# Side-chain replacements in a minibinder against an ArsR-type protein

A tryptophan stood out in the binding site of the target, a bacterial HTH ArsR-type domain-containing protein, because it touched all three helices of the starting 83-residue minibinder. All structures and binding outcomes described here were computed, and none was measured.

Target sequence: MQDPLSLTFAALADPTRRAMLAQLSKGEANVSDLAKPFLKEMSLPAVTKHLKVLEKAGLITKSKEAQWRPCKLNGDGLKDVADWMEQYRVFWEESLDRLDAYLKTVTVKEKPKGKKHGRKK

Starting binder: GAAEALEEVRAKFAEVKELREEVRTSKSRIEKGIAFFGMAGLLFQMAEILNEVKGESPRLYKLYELVKANFILFYEGIRKAWQ

A model of the two together, with the target as the first chain:
């Protein structure tokens, strides 16, 4: 069974979906209004697919009413996460700093393409 | 391949650092929560990308391990709070 929390992480790796949630943090909106800033980049069905991903992840709820479908984010859950993670800021910031430092040292040297094999080892 | 994977990982990590700054400066707990989930999700994606190329060098394997460790740290913290 898919871990519900893993669904939430996958949902919010996407900056478009984060932007949709940020818009909803200012108040509920129906799908049409929420979609407007995104229609320059994607179709309305694509926006609806994003919203379904957010709903499946538990990040938003929709009205049961089909005529009007206001989307409302799960504000309490997001606040709880913020409060908890802030208590452990030193731990996760230090971990990110170690990753940042190491990532700066990593390089990949491209191999010549089409060669029999210039590889040693 | 690995060069493209590393470029994608760097781009995603730059976004992680932007979200860290949002957590630092935002006055909205909801926006902070969105950012924390975003950071976890991006770390997961970085791990997925690196998983495909980690066998190509010890440096890429260690990078994968560090990214995975960071994801687990965010996952465990969020899991305790979510719900």
């Amino acid at each position: 069974m898919q871990d519900p929390l893993s669904l939430t992480f996958a949902a919010l790796a996407d900056p478009t979906r984060r932007a949709m949630l940020a818009q909803l943090s200012k108040g509920e909106a129906n799908v049409s209004d929420l979609a407007k800033p995104f229609l320059k980049e994607m179709s309305l069905p694509a926006v609806t697919k994003h919203l379904k991903v957010l709903e499946k992840a538990g990040l938003i709820t929709k009205s049961k009413e089909a005529q009007w479908r206001p989307c409302k984010l799960n504000g309490d859950g997001l606040k709880d996460v913020a409060d908890w993670m802030e208590q452990y800021r030193v731990f996760w910031e230090e971990s990110l700093d170690r990753l940042d430092a190491y990532l700066k040292t990593v390089t990949v040297k491209e191999k010549p393409k089409g060669k029999k094999h210039g590889r040693k080892k | 391949g690995a060069a493209e994977a590393l470029e994608e990982v760097r781009a995603k990590f730059a976004e992680v650092k932007e979200l860290r700054e949002e957590v630092r400066t935002s006055k909205s707990r909801i926006e902070k929560g969105i950012a924390f989930f975003g950071m976890a999700g991006l770390l997961f994606q970085m791990a997925e990308i690196l998983n495909e190329v980690k066998g190509e060098s010890p440096r890429l394997y260690k990078l994968y391990e560090l990214v995975k460790a960071n994801f687990i740290l965010f996952y465990e913290g969020i899991r305790k709070a979510w719900q």

That tryptophan, target Trp92, adjoined a hydrophobic stretch running from Leu96 to Val106. Target Leu5, Phe9 and Val81 formed another nonpolar patch. Each design made replacements in the baseline, meaning the best binder up to that point.

## The target's C-terminal helix and Phe9 patch

Arg59Ser + Ala81Leu left predicted affinity about unchanged. Serine kept the backbone hydrogen bond to target Tyr102 but lost arginine's contacts with Thr105 and Val106. Leucine met the same target residues as alanine, Val81 and Trp84. The starting binder remained the baseline.

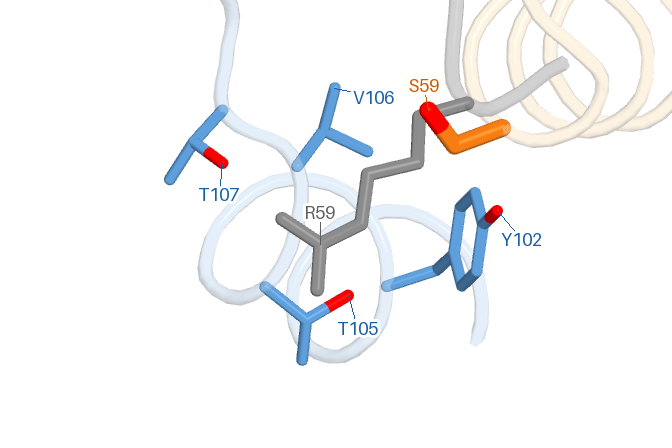
Arg59Ser, with the old side chain in gray, the new one in orange, and target Tyr102, Thr105 and Val106 in blue. Dashes in these pictures mark polar contacts in a single prediction; a bond that most other predictions lack is treated as absent in the text.

Ala2Asp + Asn70Thr was expected to enhance affinity and became the baseline. Aspartate gave up alanine's contact with target Val108. Threonine still hydrogen-bonded to target Ser95, but lost asparagine's bonds to the target backbone and its contact with Leu99. Binder Arg20 gained packing against target Glu93. These contacts did not readily explain the gain, and neither replacement was tested alone.

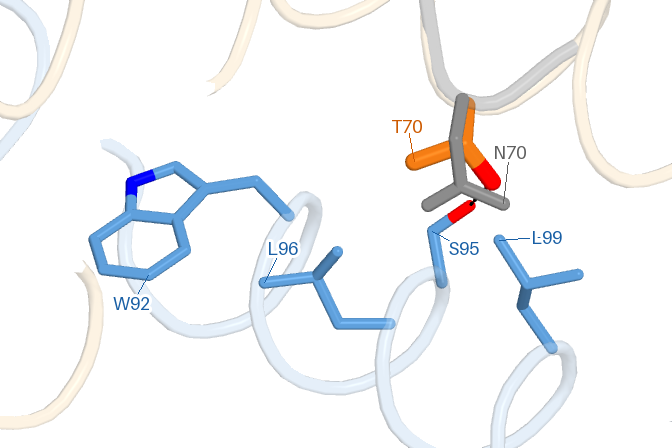
Asn70Thr beside target Ser95, Leu96 and Leu99.

Val16Ile + Leu73Val came out level in the prediction and was not kept. Glancing contacts became firmer, with isoleucine against target Leu96 and valine against target Phe91 and Trp92. Binder Lys17 and Arg20 lost packing, however, which may have offset this.

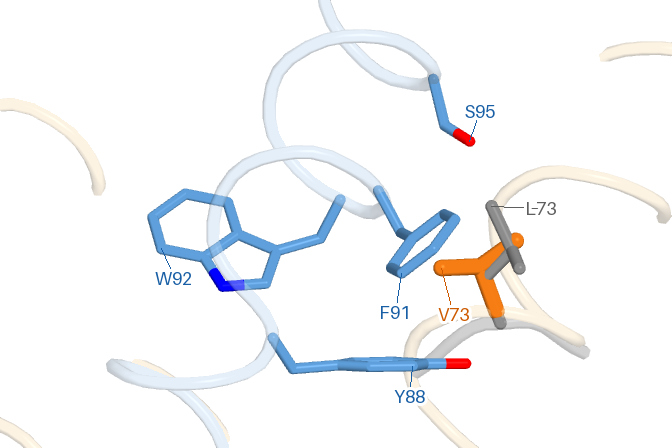
Leu73Val near target Phe91, Trp92 and Ser95.

With Arg10Ser + Tyr75Leu, the modelled interaction held steady, and the baseline stood. Serine, like arginine, only grazed target Leu103. Leucine covered target Leu5 and Phe9 as tyrosine had, suggesting that an aromatic ring was dispensable there.

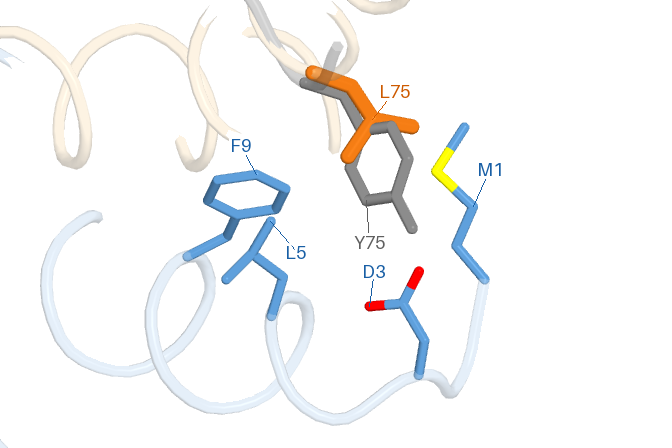
Tyr75Leu with target Asp3, Leu5 and Phe9.

Arg59Gln + Phe74Leu was computed to be neutral and was set aside. Glutamine added a hydrogen bond to the backbone of target Thr105 and packing against Val106. The smaller leucine kept target Trp92 but lost Met85 and Leu96, so gains and losses may have cancelled.

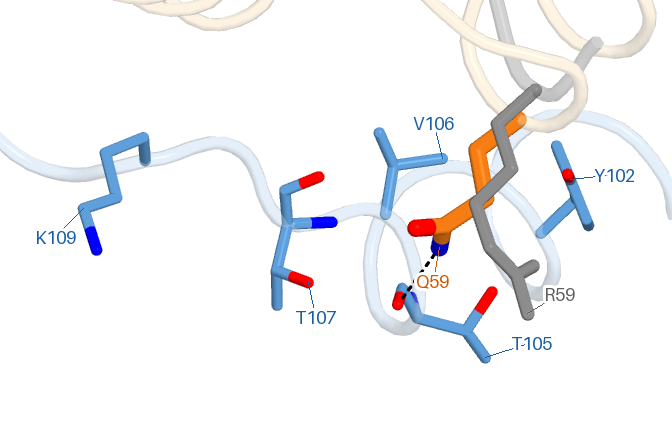
Arg59Gln alongside target Tyr102, Thr105 and Val106.

Arg29Gln + Phe37Tyr made little difference to expected affinity and was not adopted. Glutamine exchanged a salt bridge with target Asp83 for a hydrogen bond, while removing a like charge near target Lys79. Tyrosine preserved most of phenylalanine's contacts, including target Phe9, Leu12 and Leu78, but lost Leu5.

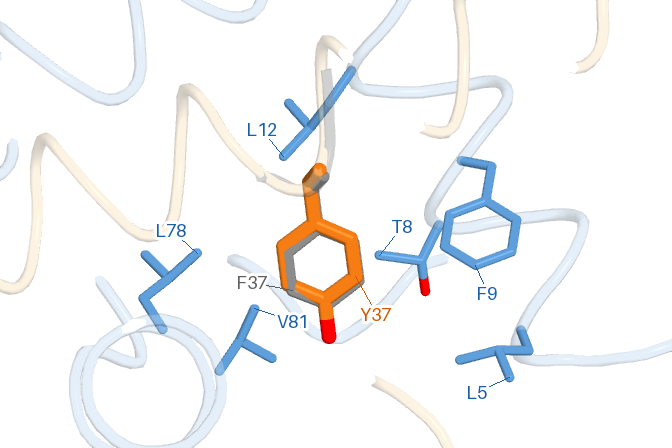
Phe37Tyr among target Leu5, Phe9, Leu12, Leu78 and Val81.

Lys17Arg + Tyr75Asn matched the baseline in the prediction without displacing it. Arginine conserved the positive charge and the salt bridge to target Asp100. The small, polar asparagine kept target Phe9 but lost Leu5, while binder Arg79 gained a possibly compensating salt bridge to target Asp3.

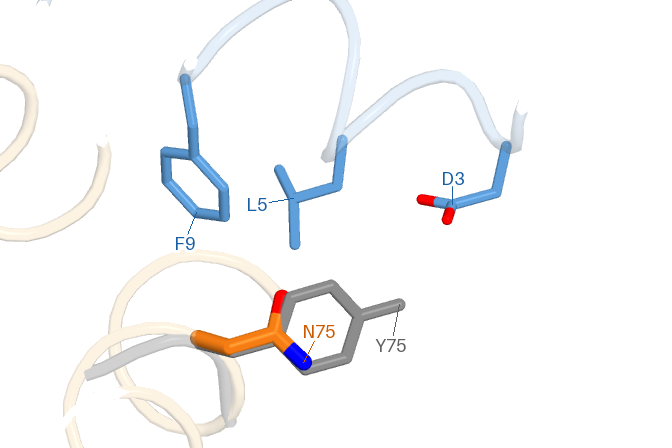
Tyr75Asn near target Asp3, Leu5 and Phe9.

## The surface from target Arg89 to Val108

Leu6Ile + Arg59Ala had no clear effect on predicted affinity and was dropped. Isoleucine touched target Val106 more lightly than leucine had. Alanine retained the hydrogen bond to target Tyr102, which came from the binder's backbone and needed no long side chain.

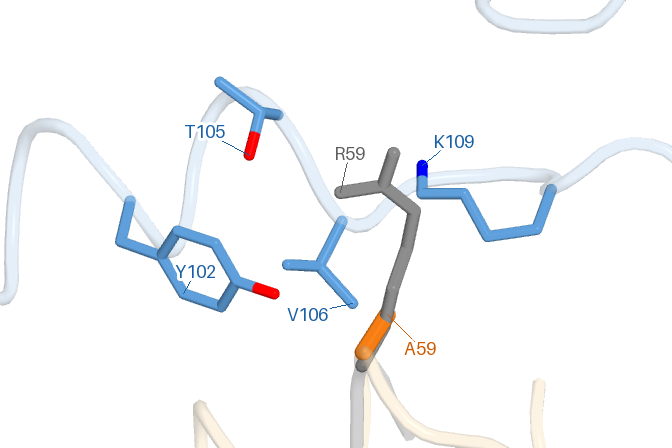
Arg59Ala beside target Tyr102, Thr105 and Val106.

For Arg20Ala + Arg24Leu, the computed result was a tie, leaving the baseline in place. Salt bridges to target Glu93 and Asp97 disappeared, and alanine only brushed Trp92 and Leu96. Leucine packed against target Arg89, where arginine had placed a like charge, so relief of repulsion may have balanced the losses.

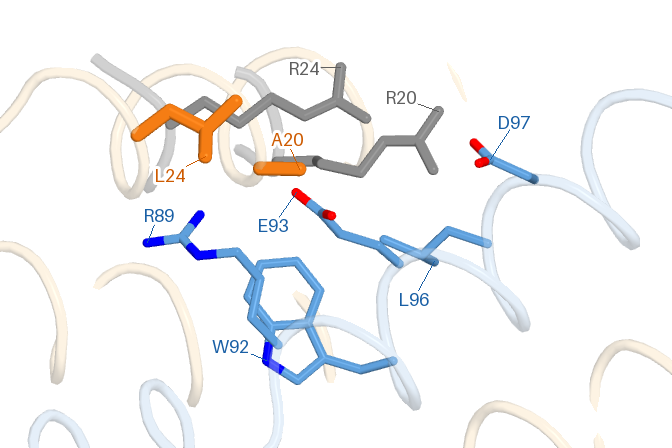
Arg20Ala + Arg24Leu with target Arg89, Trp92, Glu93 and Asp97.

Leu6Val + Lys62Gln left the modelled interaction about as strong as before and was not retained. Valine kept target Val106 and also reached Val108. Glutamine lay against target Tyr102 as lysine had, suggesting that this contact did not depend on charge.

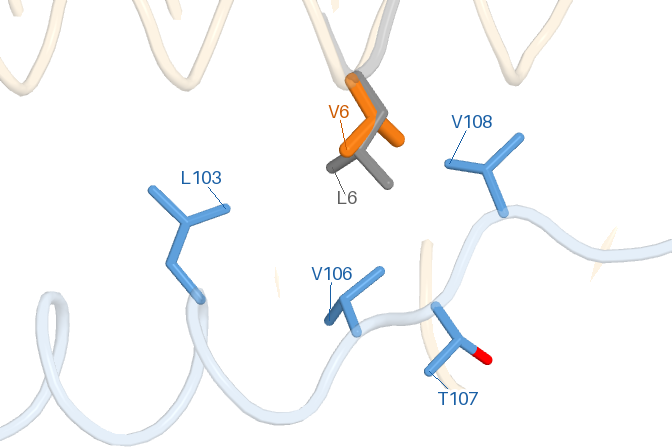
Leu6Val near target Leu103, Val106 and Val108.

Lys17Thr + Leu63Val came out ahead in the prediction, and both replacements were carried forward. Threonine lost the salt bridge to target Asp100 and found no stable partner. Valine kept target Tyr102 and Leu103 and added Val106, while binder Leu66 gained target Leu99. Closer nonpolar packing may have outweighed the lost ion pair, although the effects of the two replacements could not be separated.

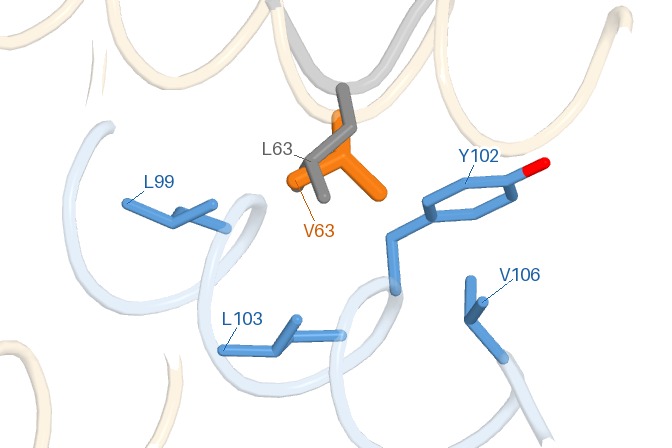
Leu63Val among target Leu99, Tyr102, Leu103 and Val106.

## The binder's C-terminus and the interface rim

Ile78Glu + Trp82Phe was computed to be favorable and became the baseline. Glutamate kept target Val81 but lost Phe9 and Met85. Phenylalanine stayed against target Leu5 and Gly77 and gained Pro4, giving up other contacts of the larger indole, including Leu78 and Val81. Binder Phe44 now met target Phe9. The patch may have repacked, but the contacts offered no clear reason for the gain or for crediting either replacement.

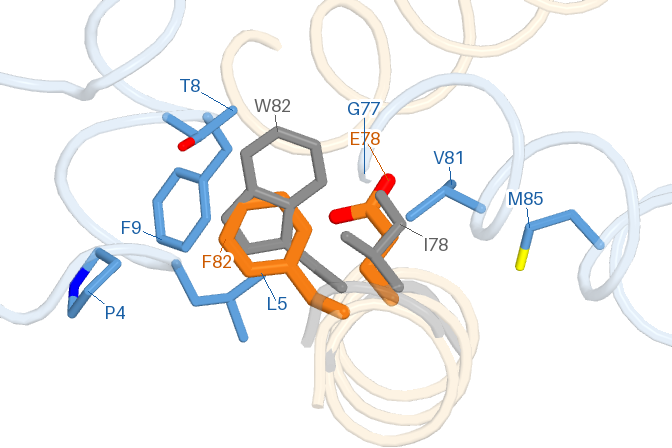
Ile78Glu + Trp82Phe with target Pro4, Leu5, Phe9, Val81 and Met85.

Val63Leu + Phe82Tyr was expected to leave affinity much the same and was not kept. Leucine met target Tyr102 and Leu103 just as valine did, while tyrosine traded target Pro4 for Val81. Restoring leucine at no evident cost cautioned against attributing the earlier gain to valine alone.

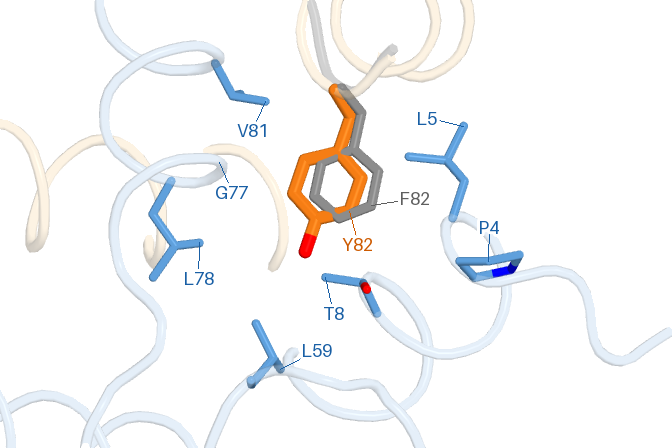
Phe82Tyr beside target Pro4, Leu5, Gly77 and Val81.

Arg20Met + Arg79Lys finished even in the prediction, so the baseline stood. Methionine lost the salt bridge to target Asp97 but lay against Trp92 and Leu96, plausible partners for a flexible nonpolar chain. Lysine preserved arginine's contact with target Leu5.

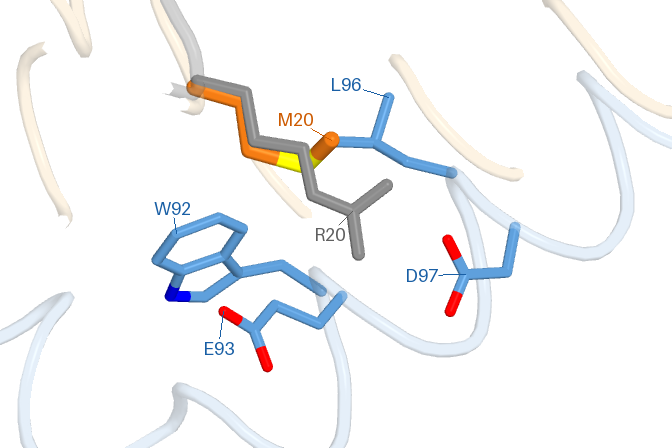
Arg20Met near target Trp92, Glu93, Leu96 and Asp97.

After Leu73Gln + Arg79Phe, the modelled interaction was essentially unchanged, and neither replacement was adopted. Glutamine, like leucine, only skimmed target Phe91, Trp92 and Ser95. Phenylalanine took over the contact with target Leu5, which appeared to accept quite different side chains.

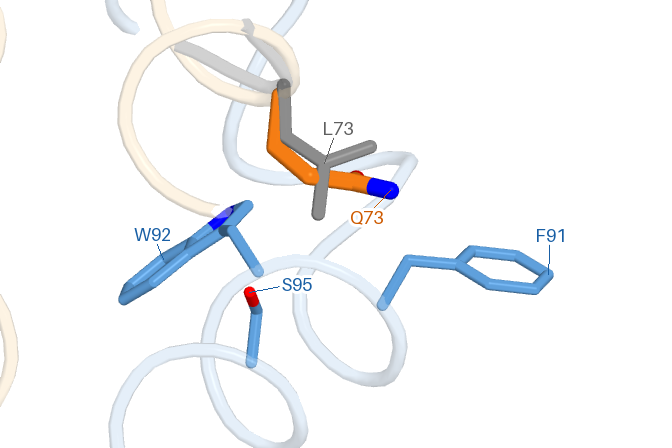
Leu73Gln alongside target Phe91, Trp92 and Ser95.

Arg24Gln + Arg59Ile was computed to be neutral and was discarded. Glutamine hydrogen-bonded to target Glu93, whereas arginine had no lasting contact in this baseline, and isoleucine maintained packing against target Val106. Binder Arg10 and Val63 lost packing with target Leu103, perhaps cancelling any benefit.

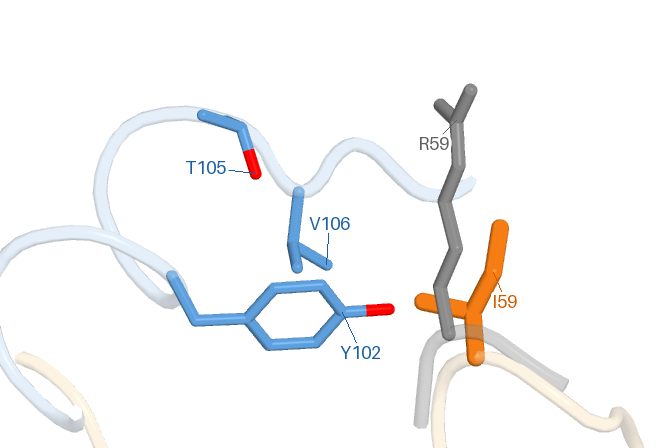
Arg59Ile with target Tyr102, Thr105 and Val106.

Asp2Glu + Ala81Val did not appreciably move predicted affinity, and the baseline was retained. Neither acidic side chain engaged the target consistently. Valine kept target Val81 and Trp84 and added Asp80, so there appeared to be room for extra bulk but little reward.

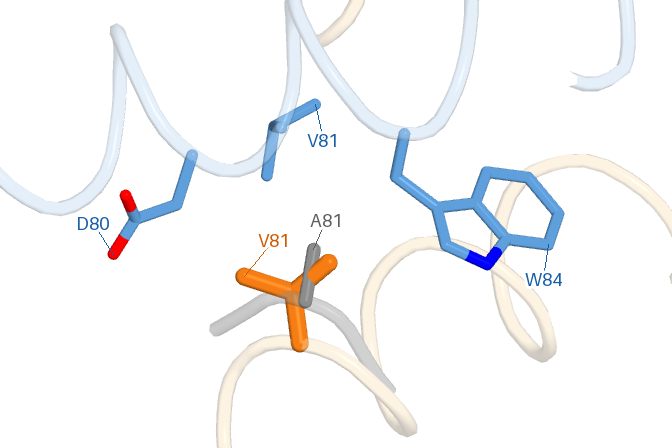
Ala81Val beside target Asp80, Val81 and Trp84.

## The binder's middle helix and its neighbors

Leu19Trp + Gly41Arg was expected to reduce affinity sharply and was rejected. Tryptophan lost leucine's contact with target Arg18, and the salt bridge from binder Glu15 to that residue also disappeared. Arginine pressed against target Phe9 and Ala13, which glycine had only grazed. A long, charged chain probably suited this nonpolar spot poorly, though either replacement could have caused the loss.

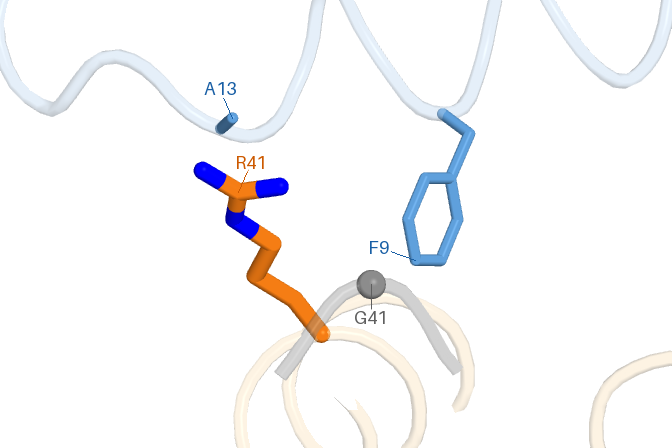
Gly41Arg with target Phe9 and Ala13.

With Gly33Met + Val63Phe, the modelled interaction became much weaker, and the design was not kept. Methionine packed against target Leu78 and Val81, where glycine had only brushed Leu78 and Ala82. Phenylalanine met target Leu96 instead of Tyr102 and Leu103. The binder shifted, and its Leu6 and Arg10 lost their contacts with target Val106 and Leu103, respectively. Added bulk at either position or both may have prevented the original fit.

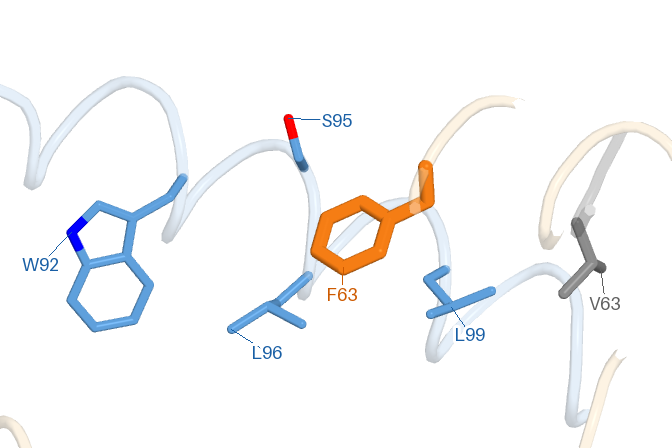
Val63Phe near target Trp92, Leu96 and Leu99, with the old binder superimposed on the new pose.

## What the predictions favored

The best design carried Ala2Asp + Lys17Thr + Leu63Val + Asn70Thr + Ile78Glu + Trp82Phe. It came out far ahead of the starting binder in the prediction, with a confidently modelled interface.

Final binder: GDAEALEEVRAKFAEVTELREEVRTSKSRIEKGIAFFGMAGLLFQMAEILNEVKGESPRLYKVYELVKATFILFYEGERKAFQ

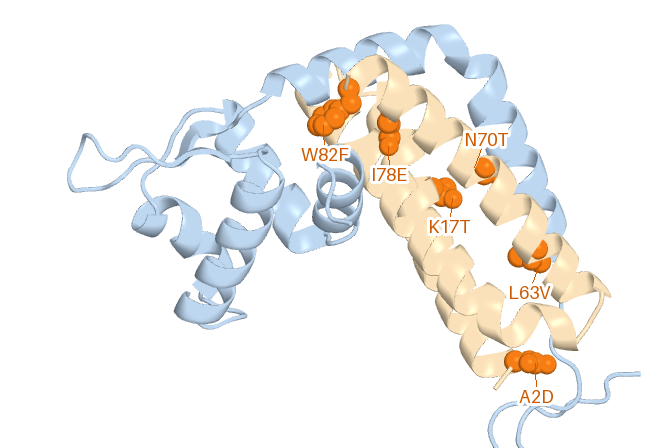
The final complex, with the target in pale blue, the binder in pale orange, and side chains that differ from the start as orange spheres.

The predictions favored a broad hydrophobic face. Binder Phe13, Val63, Leu66 and Val67 covered the target helix from Leu96 to Leu103. Binder Phe36 and Phe74 met target Met85 and Trp92, while binder Phe37, Phe44, Phe71 and Tyr75 gathered around target Phe9. Binder Glu15, Arg20, Arg29 and Lys32 supplied salt bridges, although designs lacking those from positions 20 or 29 fared about as well.

The favored side chains included a hydrogen-bonding threonine at binder position 70, a modest aliphatic residue at 63, and glutamate at 78 with phenylalanine or tyrosine at 82, all assessed only in paired replacements. Binder positions 59, 73, 75 and 79 tolerated varied chemistry, and extra contacts alone did not ensure a gain. The predictions argued for keeping binder Gly33 and Gly41 small, and against combining large side chains there with bulky aromatics at 63 and 19, respectively.